Student: The target is a bacterial Knr4/Smi1-like domain-containing protein, possibly just one domain of it. The site of interest spans helix and loop residues.

The target sequence is: MNRYELETLYTLNDPATSQAIKMLPLKWHSSYSSYIQFLELSNGLFGDEITLLEAEDIQQRNIDYEVQEYLPNFLMIGDNGGGIAILMDNKEQNIFAVGMGVMSEDSLEKISSSLEEFLLVKKGMFNY

The starting minibinder, 64 residues long, is: MPSFEELSPEEQRKVMREVLFKVLSFLDYIAELLKRDGDAGSEALRAEVEEIEEEVKELRQALR

Co-folded model of the target and the binder:
Amino acid sequence: MNRYELETLYTLNDPATSQAIKMLPLKWHSSYSSYIQFLELSNGLFGDEITLLEAEDIQQRNIDYEVQEYLPNFLMIGDNGGGIAILMDNKEQNIFAVGMGVMSEDSLEKISSSLEEFLLVKKGMFNY
Amino acid sequence: MPSFEELSPEEQRKVMREVLFKVLSFLDYIAELLKRDGDAGSEALRAEVEEIEEEVKELRQALR
Repeated sequence: MNRYELETLYTLNDPATSQAIKMLPLKWHSSYSSYIQFLELSNGLFGDEITLLEAEDIQQRNIDYEVQEYLPNFLMIGDNGGGIAILMDNKEQNIFAVGMGVMSEDSLEKISSSLEEFLLVKKGMFNY
Repeated sequence: MPSFEELSPEEQRKVMREVLFKVLSFLDYIAELLKRDGDAGSEALRAEVEEIEEEVKELRQALR
């Protein structure tokens, strides 16, 4: 996955700064490495179907939505602008969707096996 | 589906908290659109949206 491939599908930002990435928890470099790698290409993104979070926003956004209180093995990395959260699991970095109002493991839906597949193959589209 | 009035006080708070998450997600989306516009009017309106977001978060905490 590279920046040119993403630019054909999404509105990108400048790559996240090294400082912004360093402010993220050290564990994320192994647990959520594909999101960190994405930040090196673009500091978040905006598409017709989804928005992915900027490095400066993601920690507070997960706190605001109490994500780890309900889903301790997941990170919210974005949303669809309509009440559906997009999450990454901390073991295989699969991509999931969940309704923000019903944040629970029972309501999770796996929507992609990787961030690259989700963004480039599925183009941010999913059933929920 | 039972009406809101038929729910227990605990379930009423849960429903209100769930609705407020949906409102917060919509406000986050609007704030993102305003950030992308980048002009002075959009920045001023974005500041107002973020202020409302803080009030929504406070209300959610009060409904715990």

Which residues form the site?

Tutor: The target's helices supply R61, D64, Y65 and Y70, and its loops supply T11, N13, F46, T51, E54, E66, G81 to G83, M100 and G101. Every structure and binding effect here is a computed prediction, not a measurement.

Student: Round one makes E10D and K22V in the binder's first helix. The starting design has no reliable placement on the target, so neither old residue has known contacts. Is the pair beneficial, detrimental or neutral?

Tutor: Highly beneficial, by prediction, and both substitutions enter the running best. D10 finds no lasting partner, while V22 rests against target M100. Valine plausibly suits that greasy methionine better than charged lysine does, though this round cannot divide the credit.

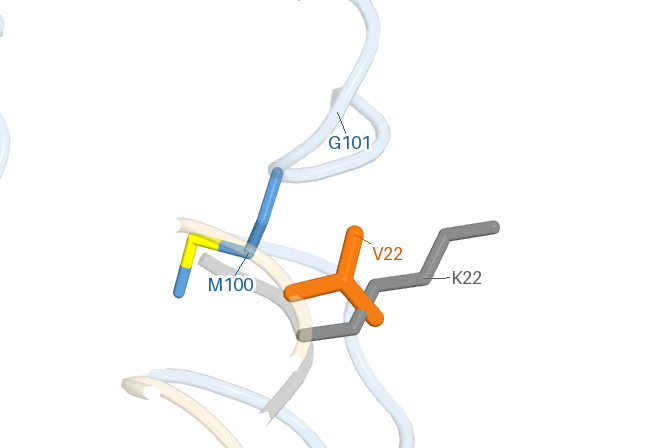
K22V near target M100 and G101, with the old side chain gray, the new one orange and target residues blue. Only one of the repeated predictions is pictured each time, with dashes for its possible hydrogen bonds; some don't hold up in repeat predictions, and the text doesn't count them.

Student: Round two makes R60I in the second helix, where the arginine forms a salt bridge with target E66. Would that likely compromise the binder's hold?

Tutor: Unlikely; the predicted hold tightens greatly, and R60I is carried forward. I60 only grazes target E66, but binder R64 now pairs with it. Perhaps R64 is the better-placed partner for that carboxylate, although the contacts alone do not explain so large a gain.

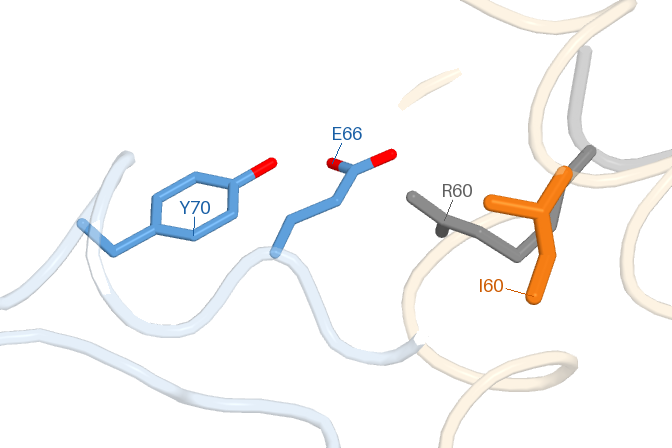
R60I with target E66 and Y70.

Student: Round three combines V22A and K57H. V22 touches target M100, and K57, in the second helix, forms a salt bridge with target D64. Good or bad for binding?

Tutor: Very bad, the model says, so the running best stands. A22 loses steady contact, and H57 lies against target D64 without the bridge. Alanine is short and histidine mostly uncharged, so either could contribute.

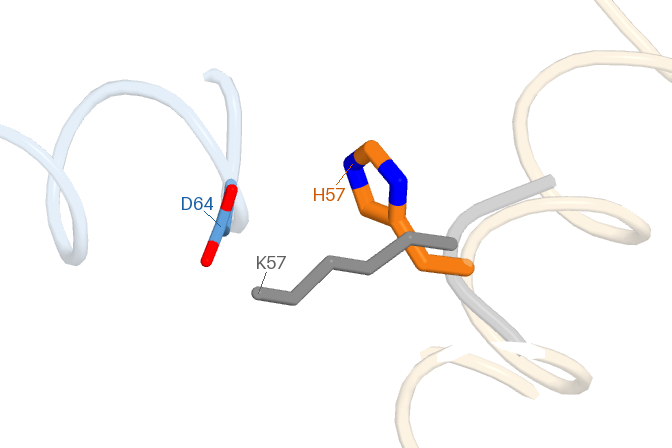
K57H beside target D64.

Student: Round four makes F21Y in the first helix, where the phenylalanine lies against target Y65 and E66. Is this variant predicted to bind more tightly than the running best?

Tutor: No, it is expected to bind far less tightly. Y21 keeps those partners, reaches target Y70 and M103, and hydrogen-bonds to E66 and Y70. Binder K14 also meets Y70, but binder Q61 loses its hydrogen bond to E66. The added hydroxyl may disturb the polar arrangement there, despite the extra contacts.

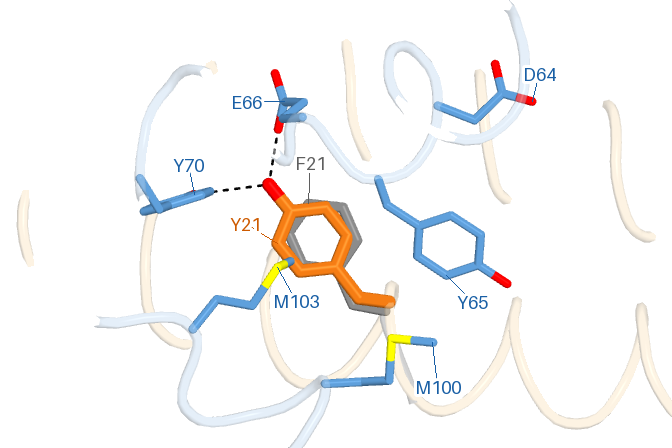
F21Y among target Y65, E66, Y70 and M103.

Student: Round five brings F26N and R36W to the first helix. F26 sits on target G82, and R36 on target F46. Which label fits: beneficial, detrimental or neutral?

Tutor: Strongly detrimental, as computed. N26 just brushes target G81, while W36 spreads across target T11, L12, N13 and F46, and binder E32 reaches target T51. A small polar residue may cover the glycine loop poorly, or tryptophan may fit awkwardly; the pair leaves that open.

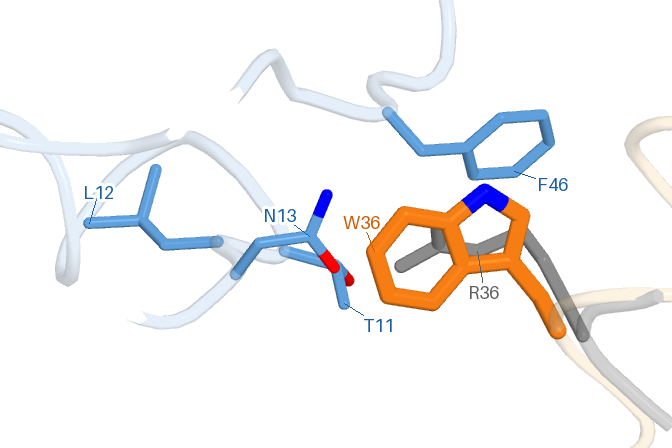
R36W with target T11, L12, N13 and F46.

Student: Round six pairs F26L with D28E. F26 covers target G82, while D28, on the same helix, makes a salt bridge to target R61 and a hydrogen bond to target Y65. Is the hold likely to suffer?

Tutor: Yes, the modelled hold weakens. L26 still meets G82, and E28 keeps both polar links but comes near the negative charge of target D64. Binder L24 also loses its backbone hydrogen bond to target Y65. Repulsion from the longer acid is a possible cause, though leucine may share the blame.

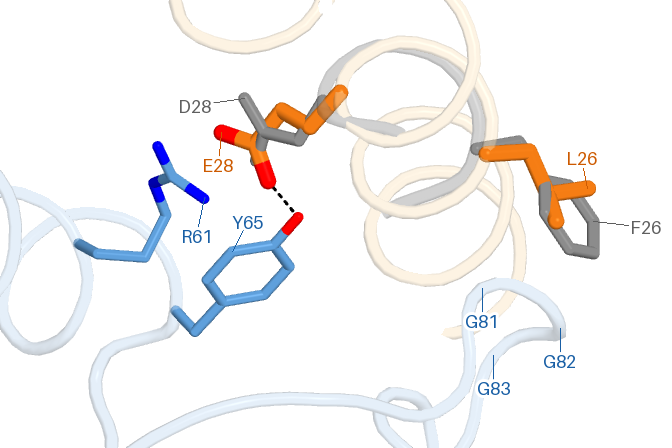
D28E and F26L with target R61, Y65 and G81 to G83.

Student: Round seven makes L24F. This first-helix leucine leans on target Y65 and has that backbone hydrogen bond to it. Good or bad?

Tutor: Bad for predicted binding. F24 touches target D64 and Y65, but the hydrogen bond is gone. The bulkier ring may nudge the helix away from its close fit against the tyrosine.

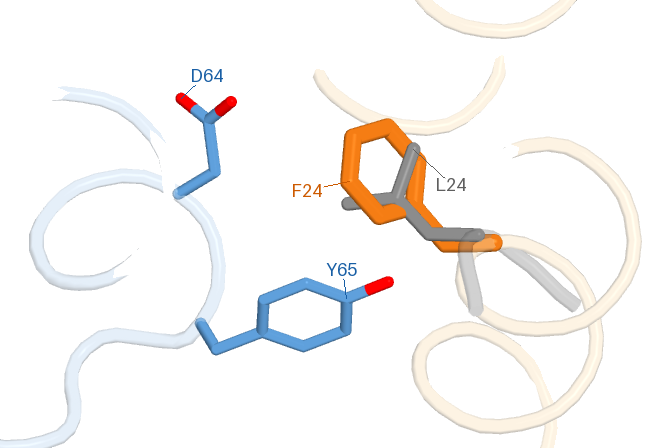
L24F next to target D64 and Y65.

Student: Round eight joins F21L with R64Y at the binder's tail. F21 contacts target Y65 and E66, and R64 pairs with the charge of E66. Should this variant bind more tightly than the running best?

Tutor: No, much less tightly in the model. L21 retains only Y65, and binder Y64 offers E66 a hydrogen bond in place of a salt bridge. Binder R17 and Q61 lose their links to E66, and L24 its hydrogen bond to Y65. The network seems to unravel, through either substitution or both.

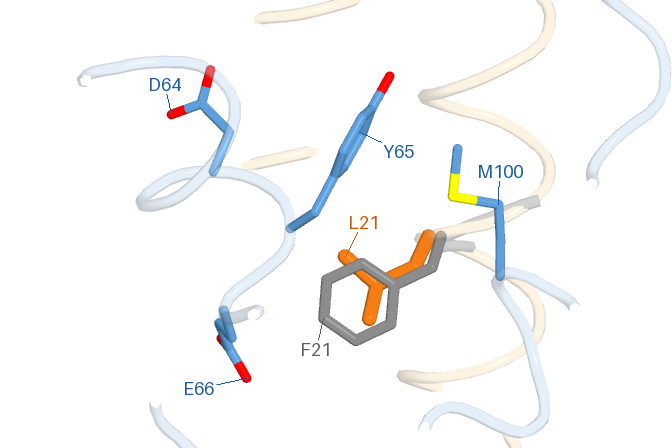
F21L with target D64, Y65, E66 and M100.

Student: Round nine makes V23I and S25G in the first helix. V23 has no stable target contact; S25 nestles against target Y65 and M100, with a backbone hydrogen bond to Y65. Beneficial, detrimental or neutral?

Tutor: Predicted to be roughly neutral, so neither is kept. I23 stays off the target. G25 gives up the packing but retains the hydrogen bond, which may be what matters more here.

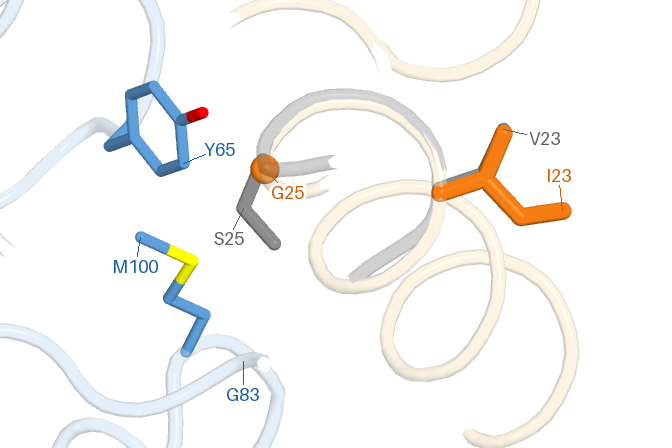
S25G and V23I with target Y65, G83 and M100.

Student: Round ten takes S25G alone, removing the side chain that meets target Y65 and M100. Would that compromise the hold?

Tutor: Unlikely; the computed hold stays about the same, and the running best is unchanged. The backbone bond to Y65 again survives. This suggests that the serine side chain adds little, and that V23I is not masking a loss in the previous round.

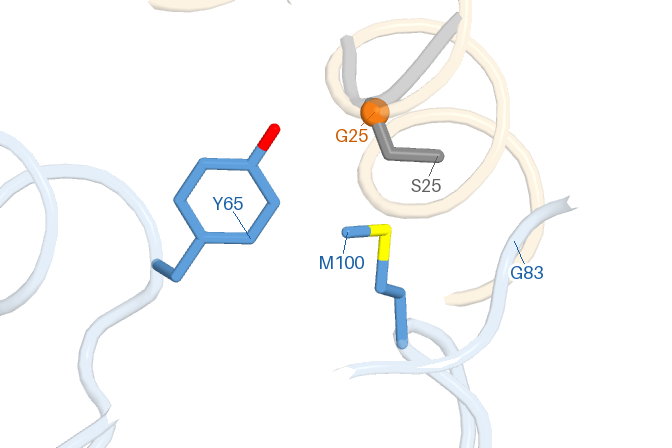
S25G alone, near target Y65, G83 and M100.

Student: Round eleven makes V22K, restoring lysine where valine touches target M100. Is that good or bad for binding?

Tutor: Bad, according to the prediction. K22 makes no steady contact, and binder F26 leaves target G82. Binder F21 gains target M100 and G101, and S25 hydrogen-bonds to the backbone of target G83, but these apparently do not compensate. This isolates position 22 and supports a role for valine's nonpolar contact in round one.

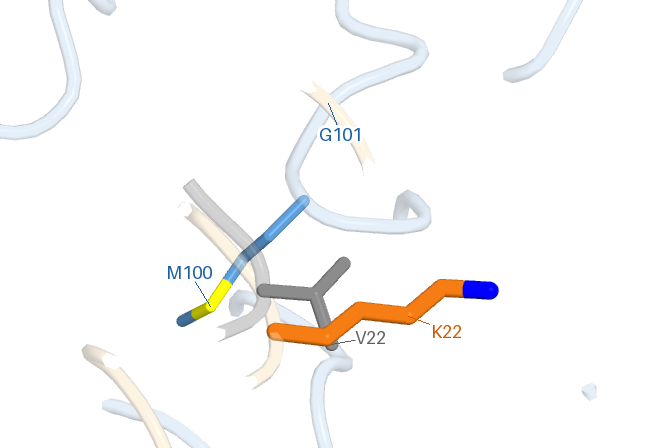
V22K beside target M100 and G101.

Student: Round twelve combines D28Y and Y29S. D28 has its polar links to target R61 and Y65, and neighboring Y29 lies on target F46 and G81. Does the model have this variant binding more tightly than the running best?

Tutor: No, about as tightly by prediction, and it is not adopted. Y28 trades those links for packing against R61 and Y65 and a hydrogen bond to target D64. S29 only skims target D79 and G81. Binder F26 gains target G83, while L24 loses its backbone bond. Gains and losses may cancel, so neither substitution is shown to be harmless alone.

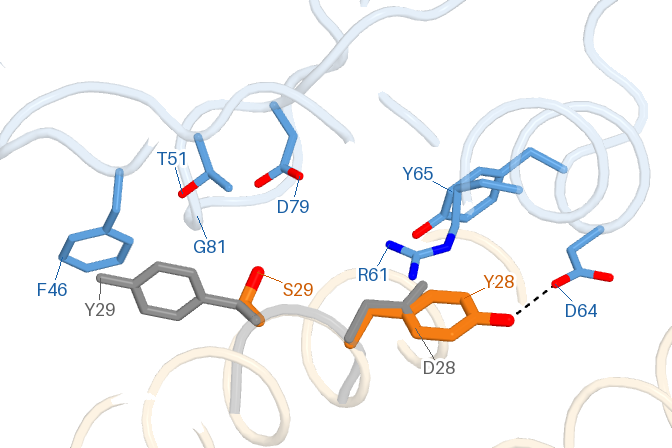
D28Y and Y29S among target F46, R61, D64, Y65, D79 and G81.

Student: Round thirteen makes F21R, replacing the ring that rests on target Y65 and E66. Would you call it beneficial, detrimental or neutral?

Tutor: Detrimental, as modelled. R21 contacts target Y65 and Y70, forms a salt bridge with E66 and hydrogen-bonds to the backbone of G101. Yet binder Q61 loses its bond to E66, as in the tyrosine and leucine variants. Phenylalanine may fill this spot while leaving E66 available to its other partners.

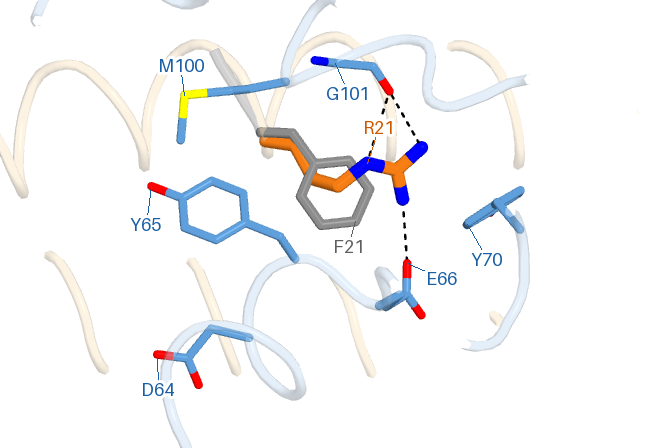
F21R with target Y65, E66, Y70 and G101.

Student: Round fourteen makes D28W, at the aspartate linked to target R61 and Y65. Is that likely to loosen the hold?

Tutor: Yes, a weaker hold is expected. W28 lies against target T51, L53 and R61 with neither polar link, and binder E32 approaches the like-charged target D57. Since the tyrosine variant manages without the salt bridge, the cost may come from tryptophan's bulk, its lost contact with Y65 or that new repulsion.

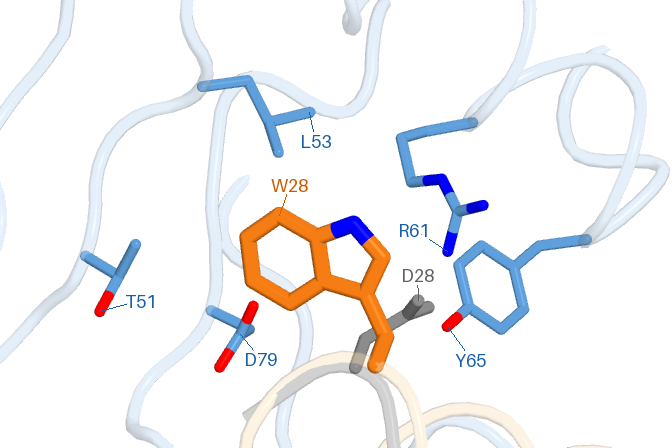
D28W near target T51, L53, R61 and Y65.

Student: Round fifteen makes K57Y, at the lysine paired with target D64. Good or bad for binding?

Tutor: Bad, by the calculation. Y57 still touches D64 but cannot form a salt bridge. Histidine loses the same bridge in round three, so a positive charge probably matters here.

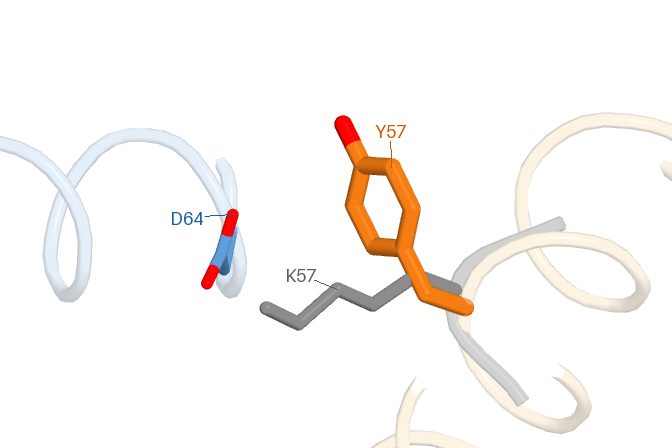
K57Y beside target D64.

Student: Round sixteen makes S25A and L33I in the first helix. S25 touches target Y65 and M100, and L33 touches target F46. Is tighter binding expected than with the running best?

Tutor: No, predicted binding is about equal, so neither is kept. A25 preserves both contacts and the backbone hydrogen bond, and I33 still meets F46. Side chains of similar size appear to do the same jobs.

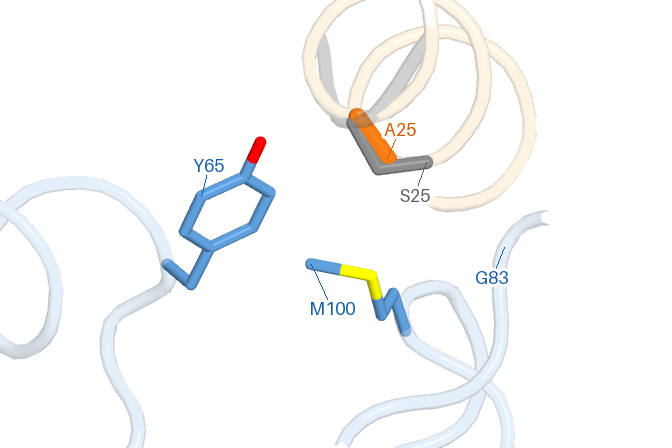
S25A with target Y65, G83 and M100.

Student: Which design comes out best overall?

Tutor: The one from round two, carrying E10D, K22V and R60I. It is predicted to bind far better than the start, with a confidently modelled interface.

Its sequence is: MPSFEELSPDEQRKVMREVLFVVLSFLDYIAELLKRDGDAGSEALRAEVEEIEEEVKELIQALR

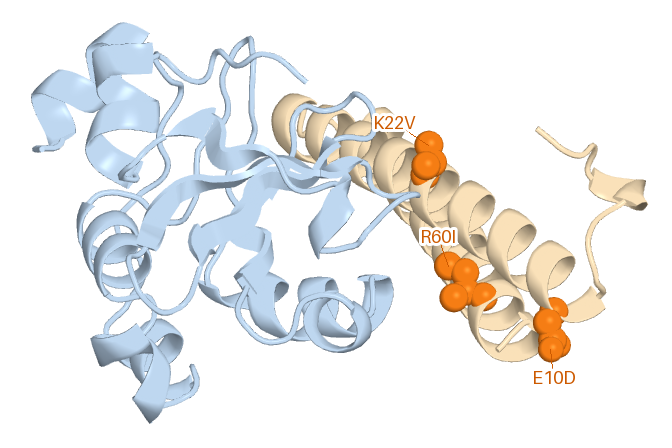
The whole final complex, with the target pale blue, the binder pale orange and side chains that differ from the start as orange spheres.

Student: So what does this target want from a binder?

Tutor: The predictions favor a first helix with phenylalanine at 21 and leucine at 24 against target Y65, and a nonpolar valine at 22 on target M100. Binder F26 and Y29 cover the target's glycine loop, and Y29, L33 and R36 meet target F46, though none of these is changed in isolation. Position 25 accepts small residues: serine, glycine or alanine.

Around that core, they favor complementary charges: lysine at 57 for target D64, and binder R17 and R64, helped by Q61, for target E66. Binder D28 pairs with target R61, although tyrosine is tolerated there alongside Y29S, and binder K35 pairs with target E54. At position 60, isoleucine is preferred to another arginine.

The predictions argue against lysine at 22, a bulky ring at 24, tryptophan at 28 and losing the charge at 57. They also disfavor replacements at 21 that disturb the network around target E66, even when those add contacts.